# A nanobody against eukaryotic translation initiation factor 1

The starting design is a 120-residue nanobody (VHH) that sits against helices and neighbouring loops of eukaryotic translation initiation factor 1, a protein that helps the ribosome select start codons. Nothing here is measured: structures and effects on binding alike are computed predictions.

Target sequence: MSAIQNLQTFDPFADATKGDDRLPAGTEDYIHIRIQQRNGRKTLTTVQGIATDYDKKKLVKAFKKKFACNGTVIEHPEYGEVIQLQGDQRKNICQFLIEIDLAKEEQLKVHGF

Starting nanobody: EVQLVESGGGVVQPGGSLRLSCAASGFDIEDSAMYWYRQAAGIERELIARINFFGITRYVDSVKGRFTISRDNSENTMYLQMNSLRAEDTGLYYCAKIRVPESGERLIIWGQGTLVTVSS

A model of the two together, with the target as the first chain:
Amino acid sequence: MSAIQNLQTFDPFADATKGDDRLPAGTEDYIHIRIQQRNGRKTLTTVQGIATDYDKKKLVKAFKKKFACNGTVIEHPEYGEVIQLQGDQRKNICQFLIEIDLAKEEQLKVHGF
Amino acid sequence: EVQLVESGGGVVQPGGSLRLSCAASGFDIEDSAMYWYRQAAGIERELIARINFFGITRYVDSVKGRFTISRDNSENTMYLQMNSLRAEDTGLYYCAKIRVPESGERLIIWGQGTLVTVSS
């Protein structure tokens, strides 16, 4: 028998915390994932709203490895550190953030340009 | 192919200790969140411990202070150190990884389990 099992209804940590305690709560509580496509330029995906005490450089390393893309952390005057990836990585980022238990699906806001 | 293999289970007296191992293949444990579950006879599997991408650990109250999760990225292996074992800790212990395939359904990938028996 396969050891793989779907336990979608079970989350014993839901009462104590929502995923990782270091995610912002009680505010705009969203990680914003945006795409930018410009005439004659490559598509970029940005990730905004990951808490300041998370190591975003470690995240970018993992994104680059898993998605086979370029990426960096940039400093934005209003938003602080923002992750920038080459290509349309919106779906890949959402899947990864959920898989690593950094965010739940309802905490992710995906935007078009 | 993602695979998880647990080991280190056995028979131990109450108050004793065991260290379980979860050897991972097909992905880098360093880039993952990983979980320990256990299953006693006649009961559904229960999540007991988690280590996230950044190495932050969480435990359910019944094991907190007694169990410690850790990982060795160079060996691609996660561990569960179990101290002050009690009879109610008896069961099959599984490591797990969450996968989110295309279109968003969360799936749990399990190992085969390792049996821990706490008895006199």

Numbering runs sequentially along each chain and follows no antibody scheme. In CDR2, binder Phe53 lies among target Lys58, Leu59, Ala62, Phe96 and Ile100, with binder Phe54 alongside. In CDR3, binder Val100 rests against target Gln95, Ile98 and Glu99. Two CDR1 aspartates pair with target Lys65, and the framework meets target Pro12 and Phe13. Each mutant is built on the best design so far, the incumbent, and compared with it.

## CDR2 and the margins of CDR3

The first mutant combines Phe53Asn and Arg58Tyr. Besides filling its pocket, binder Phe53 makes a backbone hydrogen bond to target Lys58, while binder Arg58 lies against target Phe13 and Thr17 and pairs with Asp21. What the pair does to predicted binding is weaken it greatly. No reliable pose emerges. Losing a large hydrophobic ring is a plausible cause, though the two replacements cannot be separated.

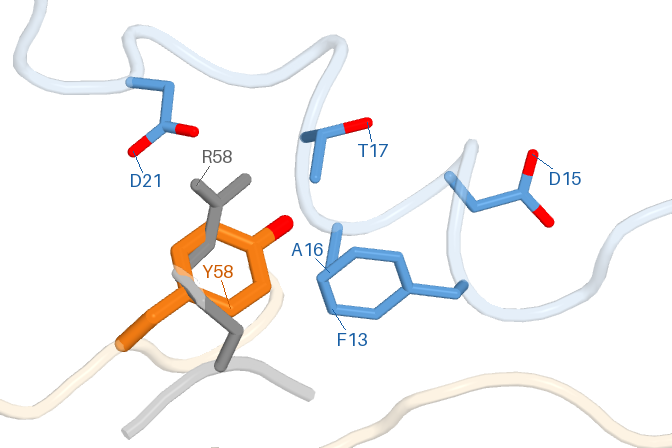
Arg58Tyr, with the old side chain in gray, the new one in orange, and target residues including Phe13, Thr17 and Asp21 in blue. These views use one predicted model apiece and draw its polar contacts as dashes; some don't hold up in repeat predictions, and the text doesn't count them.

Pro101His changes a CDR3 residue that only grazes target Gln95. When introduced into this binder, it has essentially no effect on predicted binding, and the incumbent stays. Histidine also just brushes Gln95, which may explain the tolerance, although binder Phe54 loses contact with target Leu59 and binder Arg58 with target Thr17.

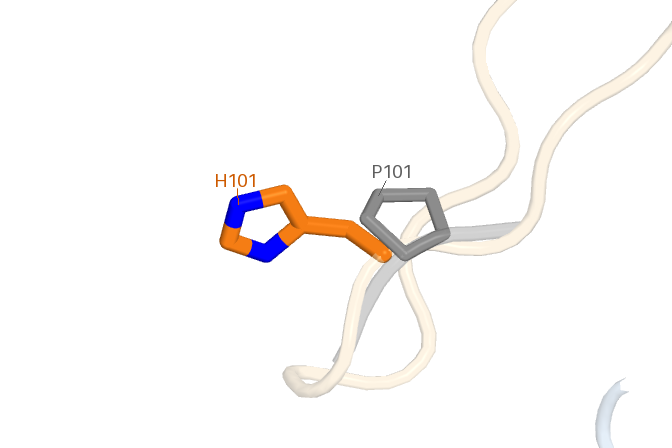
Pro101His, with no target residue near enough to draw.

Phe53Tyr adds a hydroxyl to the ring in the CDR2 pocket, and Pro101Ala replaces the proline near target Gln95. If these go ahead, the incumbent is expected to remain the better binder. Tyrosine still touches target Lys58, Ala62 and Ile100 but loses Leu59, Phe96 and the backbone hydrogen bond. The alanine stays marginal, and binder Glu102 gains a backbone hydrogen bond to target Lys91. The lost contacts suggest that a hydroxyl suits this greasy pocket poorly, but the alanine may contribute.

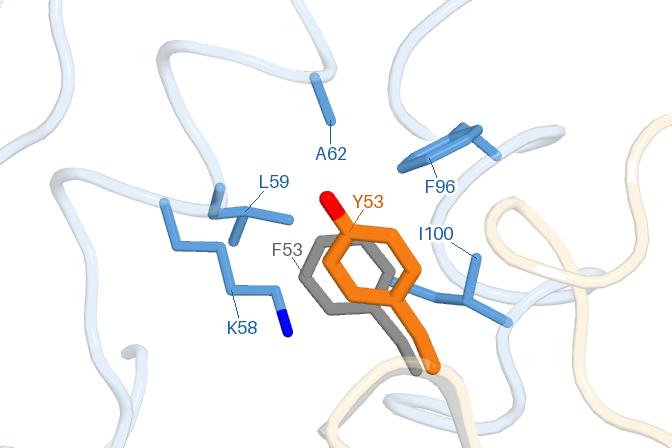
Phe53Tyr among target Lys58, Leu59, Ala62, Phe96 and Ile100.

Ile108Thr alters a CDR3 residue with no lasting target contact. Once modeled, it appears to leave binding about the same, and it is not kept. Threonine makes no steady contact either, which fits the neutral result. Elsewhere, binder Val60 gains target Pro12 and binder Arg58 loses target Thr17.

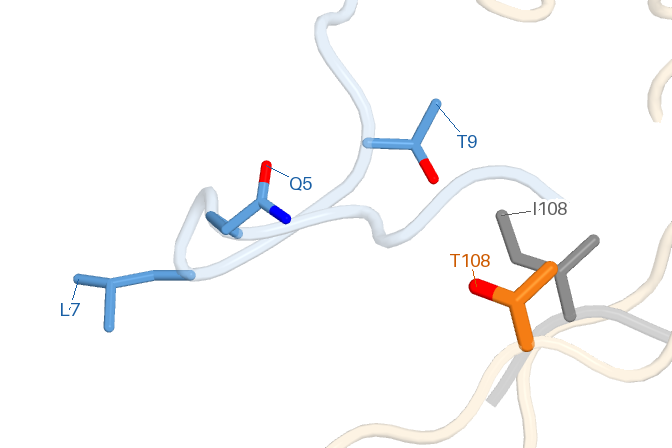
Ile108Thr near target Gln5, Leu7 and Thr9.

## The charged rim

Asp31Leu in CDR1 comes with Arg99His and Glu102Asp in CDR3. Binder Asp31 forms a salt bridge with target Lys65, Arg99 hardly reaches target Glu99, and Glu102 pairs with target Lys91. What these replacements do to predicted binding is strengthen it, and all three are carried forward.

Leu31 now leans on target Ala62, His99 hydrogen bonds to target Glu99, and Asp102 makes a backbone hydrogen bond to target Lys91 and a hydrogen bond to Gln95. Binder Phe54, Ile98 and Pro101 gain contacts too. Binder Asp28 loses its salt bridge and Phe53 its backbone bond, while binder Arg71 is no longer close to the like charge of target Lys58. Packing and hydrogen bonds may be worth more here than exposed salt bridges, which water weakens, but no single replacement can take the credit.

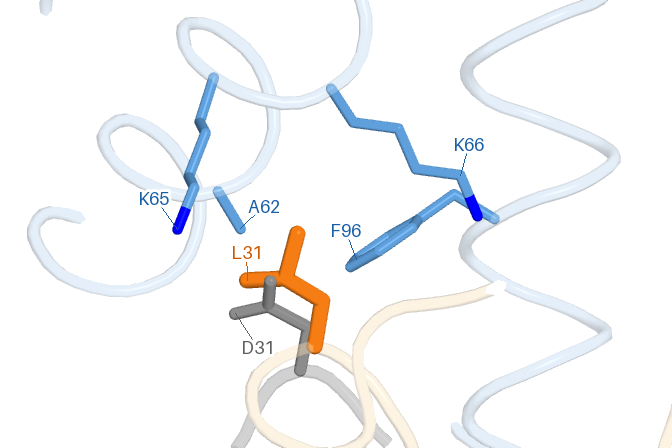
Asp31Leu beside target Ala62, Lys65, Lys66 and Phe96.

The next mutant carries Asn52Leu, Arg58Asn and Val100Asn. In CDR2, Asn52 has no regular partner, while Arg58 now engages target Phe13, Thr17 and Asp20. Binder Val100 lies against target Gln95, Ile98 and Glu99, with a backbone hydrogen bond to the last. When introduced together, the three severely impair predicted binding. The model finds no dependable placement. A polar amide may be a poor substitute for valine beside target Ile98, though the other replacements could also matter.

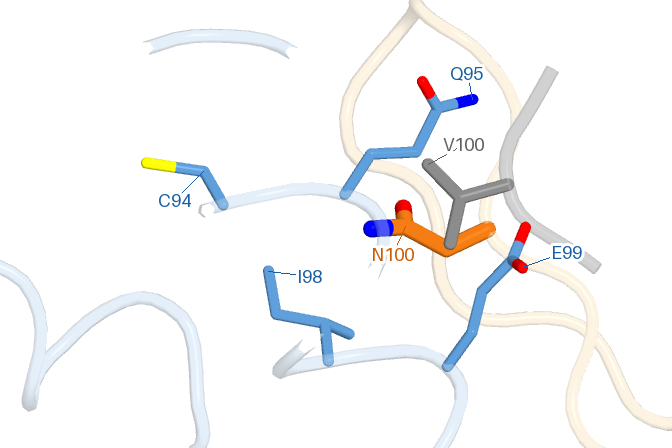
Val100Asn with target Cys94, Gln95, Ile98 and Glu99.

Ile29Val trims a CDR1 residue that makes no stable contact, and Arg58Thr removes the arginine that touches target Phe13, hydrogen bonds to Thr17 and pairs with Asp20. If both go ahead, the incumbent is predicted to be outperformed, so this mutant takes its place. Neither new side chain holds on to the target. The pose shifts, binder Leu47 leaves target Pro12 and Phe13, binder Phe54 leaves target Lys58, and binder Arg71 nears that lysine again. These contacts do not explain the gain, but the arginine at position 58 appears dispensable.

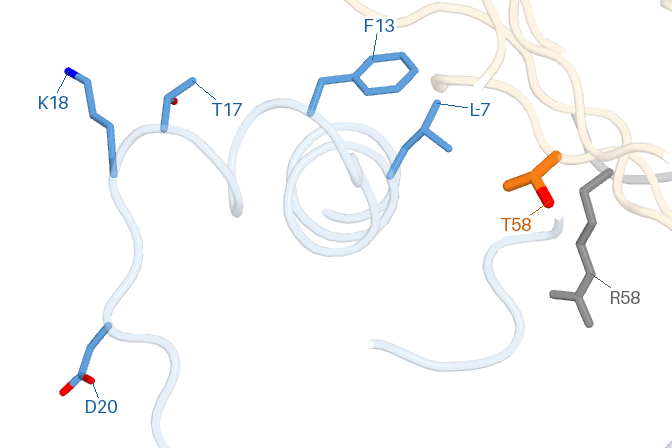
Arg58Thr with target Leu7, Phe13, Thr17, Lys18 and Asp20.

## Around target Phe96 and Asp101

Tyr35Met, Arg50His and Phe53Trp are tried together. Binder Tyr35 in CDR1 hydrogen bonds to target Asp101, Arg50 in CDR2 forms a salt bridge with the same aspartate, and Phe53 occupies its pocket. What is modeled here is the triple replacement, and it appears to impair binding greatly. No trustworthy pose remains. Target Asp101 probably loses both partners, and tryptophan may be too large for the pocket.

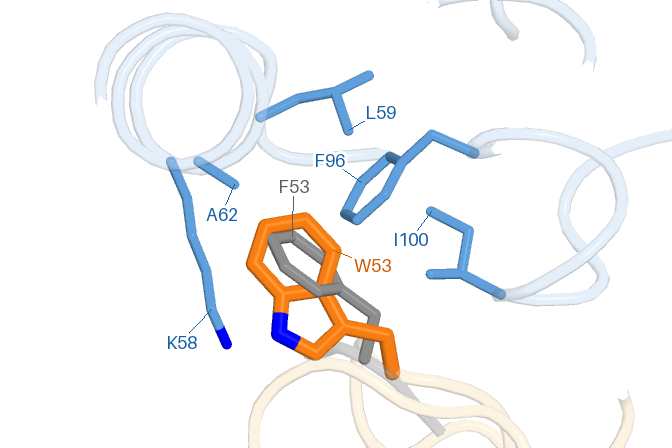
Phe53Trp among target Lys58, Leu59, Ala62, Phe96 and Ile100.

## CDR3 along the target helix

Glu30Asp, Val100Arg and Ile108Tyr change, respectively, a CDR1 residue now paired with target Lys65, the valine on the helix bearing target Gln95, and a residue now touching target Phe13. What they do to computed binding is weaken it sharply. In a shifted pose, Asp30 merely skims target Lys58 and Tyr108 has no steady partner. Arg100 keeps target Ile98 and the backbone bond but no longer packs against Gln95 or Glu99. All three sites lose contacts, so the damage may be shared.

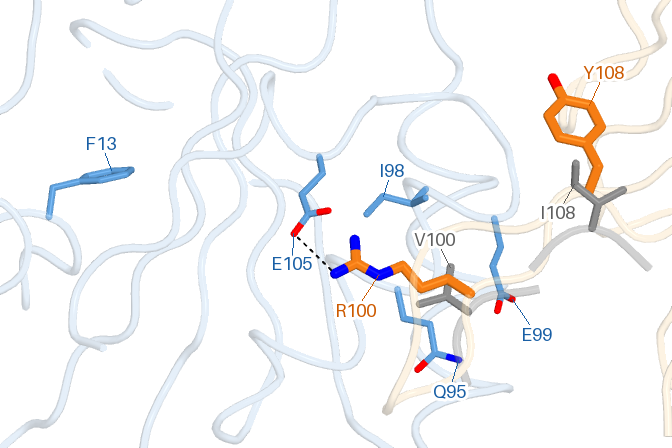
Val100Arg and Ile108Tyr with target Phe13, Gln95, Ile98, Glu99 and Glu105.

Pro101Leu replaces the proline that lightly touches target Gln95. When introduced into this binder, it impairs predicted binding. The pose moves and leucine finds no lasting contact. Proline may help shape the loop, but histidine is tolerated here in the starting design, so any such need would depend on the substitute or the surrounding sequence.

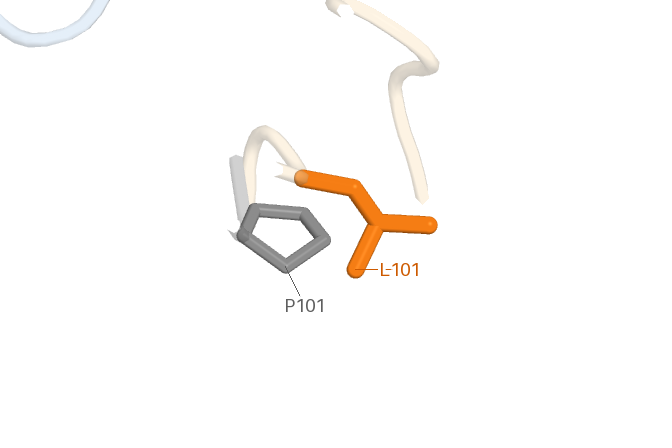
Pro101Leu, with the old binder laid onto the new pose and no target residue near enough to draw.

Ile98Leu and Asp102Leu both lie in CDR3. Binder Ile98 contacts target Phe13, Ile98, Glu99 and Asp101, whereas binder Asp102 at this stage only grazes target Lys91 and Gln95. If they go ahead, the incumbent is expected to be much the better binder. The nanobody shifts, and Leu98 retains only target Phe13 and Ile98. Leu102 meets target Gln95, and binder Tyr37 reaches target Phe10. The added hydrophobic contacts seem not to offset a poorer fit around target Glu99 and Asp101.

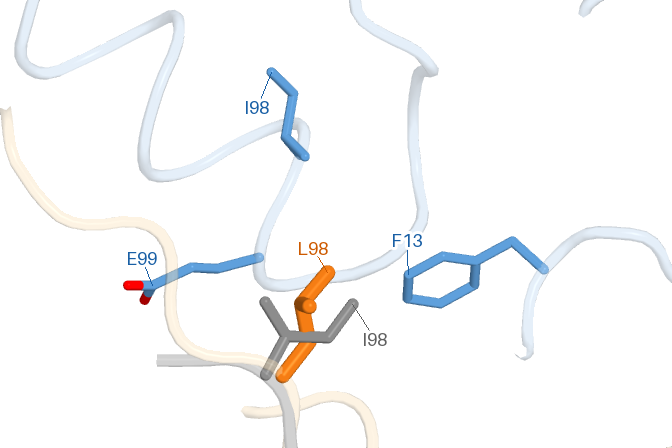
Ile98Leu with target Phe13, Ile98 and Glu99, the old binder laid onto the new pose.

Val100Leu adds one carbon to the side chain resting on target Gln95, Ile98 and Glu99. Modeled alone, it appears to impair binding. Leucine makes backbone hydrogen bonds to target Gln95 and Glu99 but stops packing against Glu99, and as the pose shifts, binder Leu31 leaves target Ala62. The longer side chain probably fits only by displacing the nanobody.

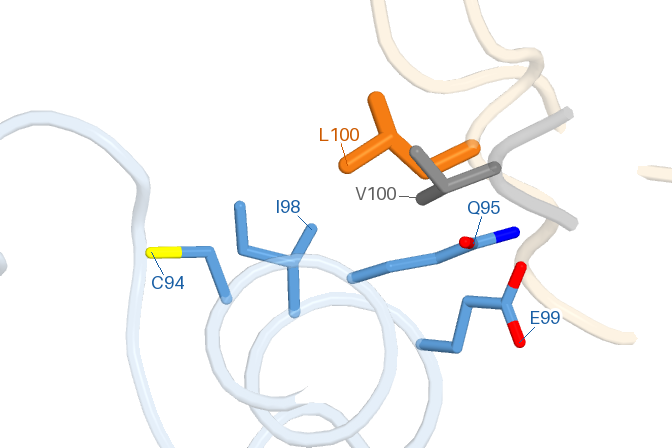
Val100Leu beside target Cys94, Gln95, Ile98 and Glu99.

## Around target Glu99 and Ile100

Tyr35Ile, Ile98Met and His99Lys replace the tyrosine bonded to target Asp101, the isoleucine spanning target Phe13 and the helix end, and the histidine bonded to target Glu99. What they do to modeled binding is weaken it. In an altered pose, Ile35 and Met98 both meet target Pro12 and Phe13, while Lys99 scarcely reaches Glu99. Losing the hydrogen bonds to the acidic residues is a likely cost, and a positive charge does not by itself ensure a salt bridge.

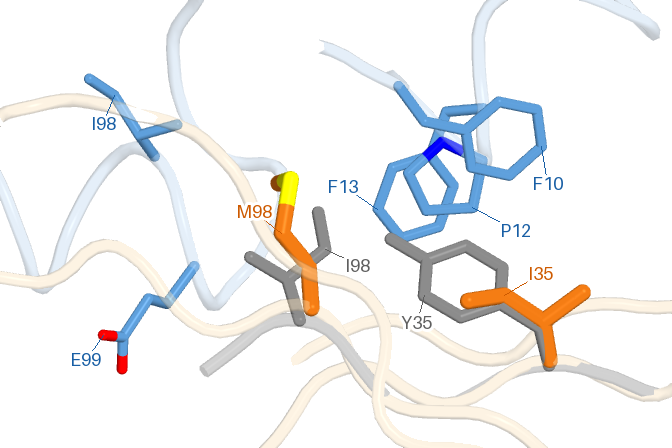
Ile98Met and Tyr35Ile with target Phe10, Pro12, Phe13, Ile98 and Glu99, the old binder laid onto the new pose.

Phe53Arg, Tyr59Ala and Lys97Arg change the pocket phenylalanine, a CDR2 tyrosine with no regular contact, and a CDR3 lysine paired with target Glu99. When introduced into this binder, they are predicted to impair binding severely. The complex has no well-defined arrangement. Placing a positive charge in a hydrophobic pocket beside target Lys58 is a plausible cause, though it is not tested alone.

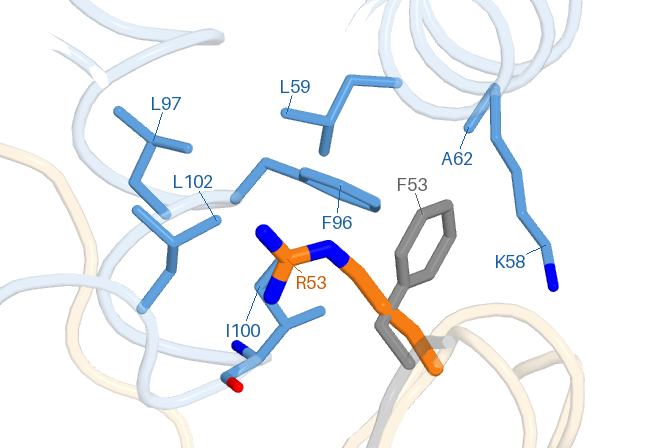
Phe53Arg laid onto the earlier pose, with target residues including Lys58, Leu59, Phe96 and Ile100.

Ala33Ser adds a hydroxyl to a small CDR1 residue lying against target Ile100. If it goes ahead, the incumbent is predicted to be outperformed, and the serine is kept. It preserves that contact and adds a hydrogen bond to the backbone of Ile100, while a shift in pose returns binder Leu47 to target Phe13. Serine seems small enough to fit while satisfying a backbone polar group.

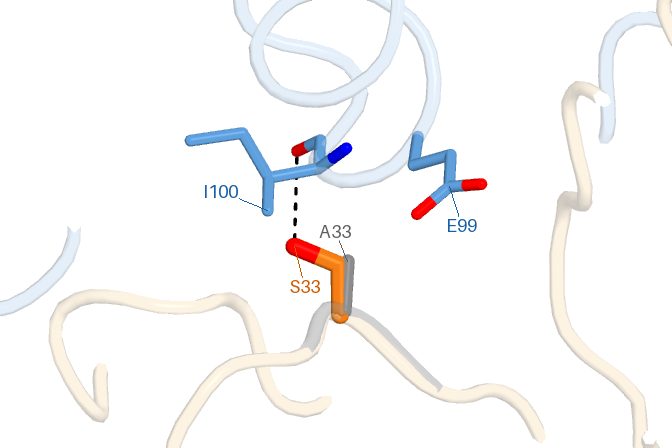
Ala33Ser with target Glu99 and Ile100, the old binder laid onto the new pose.

Val100His puts a ring where valine meets target Gln95, Ile98 and Glu99. In the model, this replacement appears to impair binding. Histidine keeps the same contacts, but the pose moves: binder His99 loses its bond to target Glu99, and binder Leu47 leaves target Phe13. New contacts from binder Asp28 to target Lys65 and from binder Ile108 to target Pro12 apparently do not compensate. As with leucine, extra bulk seems to disturb other parts of the interface.

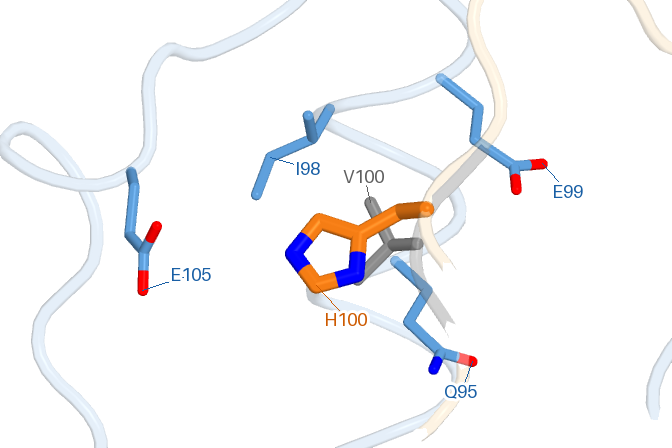
Val100His with target Gln95, Ile98, Glu99 and Glu105.

## The interface as a whole

The best design carries Ile29Val, Asp31Leu, Ala33Ser, Arg58Thr, Arg99His and Glu102Asp. It is predicted to bind far better than the starting nanobody, and its interface is modeled with confidence.

Final nanobody: EVQLVESGGGVVQPGGSLRLSCAASGFDVELSSMYWYRQAAGIERELIARINFFGITTYVDSVKGRFTISRDNSENTMYLQMNSLRAEDTGLYYCAKIHVPDSGERLIIWGQGTLVTVSS

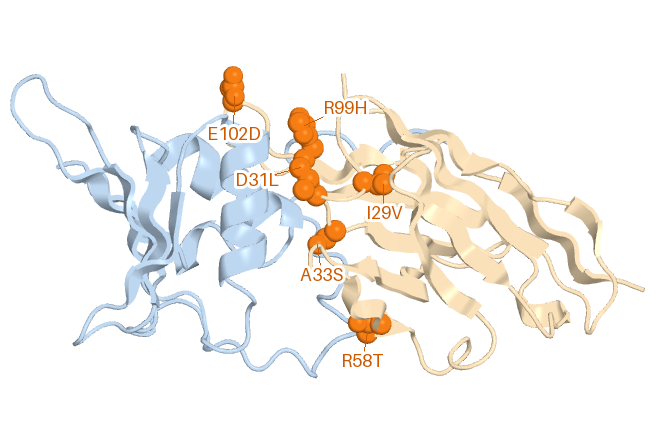
The final complex, with the target in pale blue, the binder in pale orange and the side chains that differ from the start as orange spheres.

The predictions favor a hydrophobic centre in CDR2, with Phe53 in the pocket around target Leu59, Ala62, Phe96 and Ile100, and Phe54, which is never varied, against target Tyr54 and Leu102. In CDR3 they favor a compact valine at binder position 100, flanked by Ile98 and Pro101, along the helix bearing target Gln95.

Around this centre they favor well-placed polar partners: binder Lys97 and His99 for target Glu99, Tyr35 and Arg50 for target Asp101, Asp102 for target Lys91 and Gln95, and Ser33 for the backbone of target Ile100. The serine is the only gain traced to a single replacement. Leucine at binder position 31 and threonine at 58 belong to favored combinations, which suggests that the starting salt bridges there can be spared.

The predictions argue against larger side chains at binder position 100 and against leucine at 101. On the weaker evidence of combined replacements, they also disfavor polar, charged or bulkier residues at binder position 53, and removing the partners of target Glu99 and Asp101.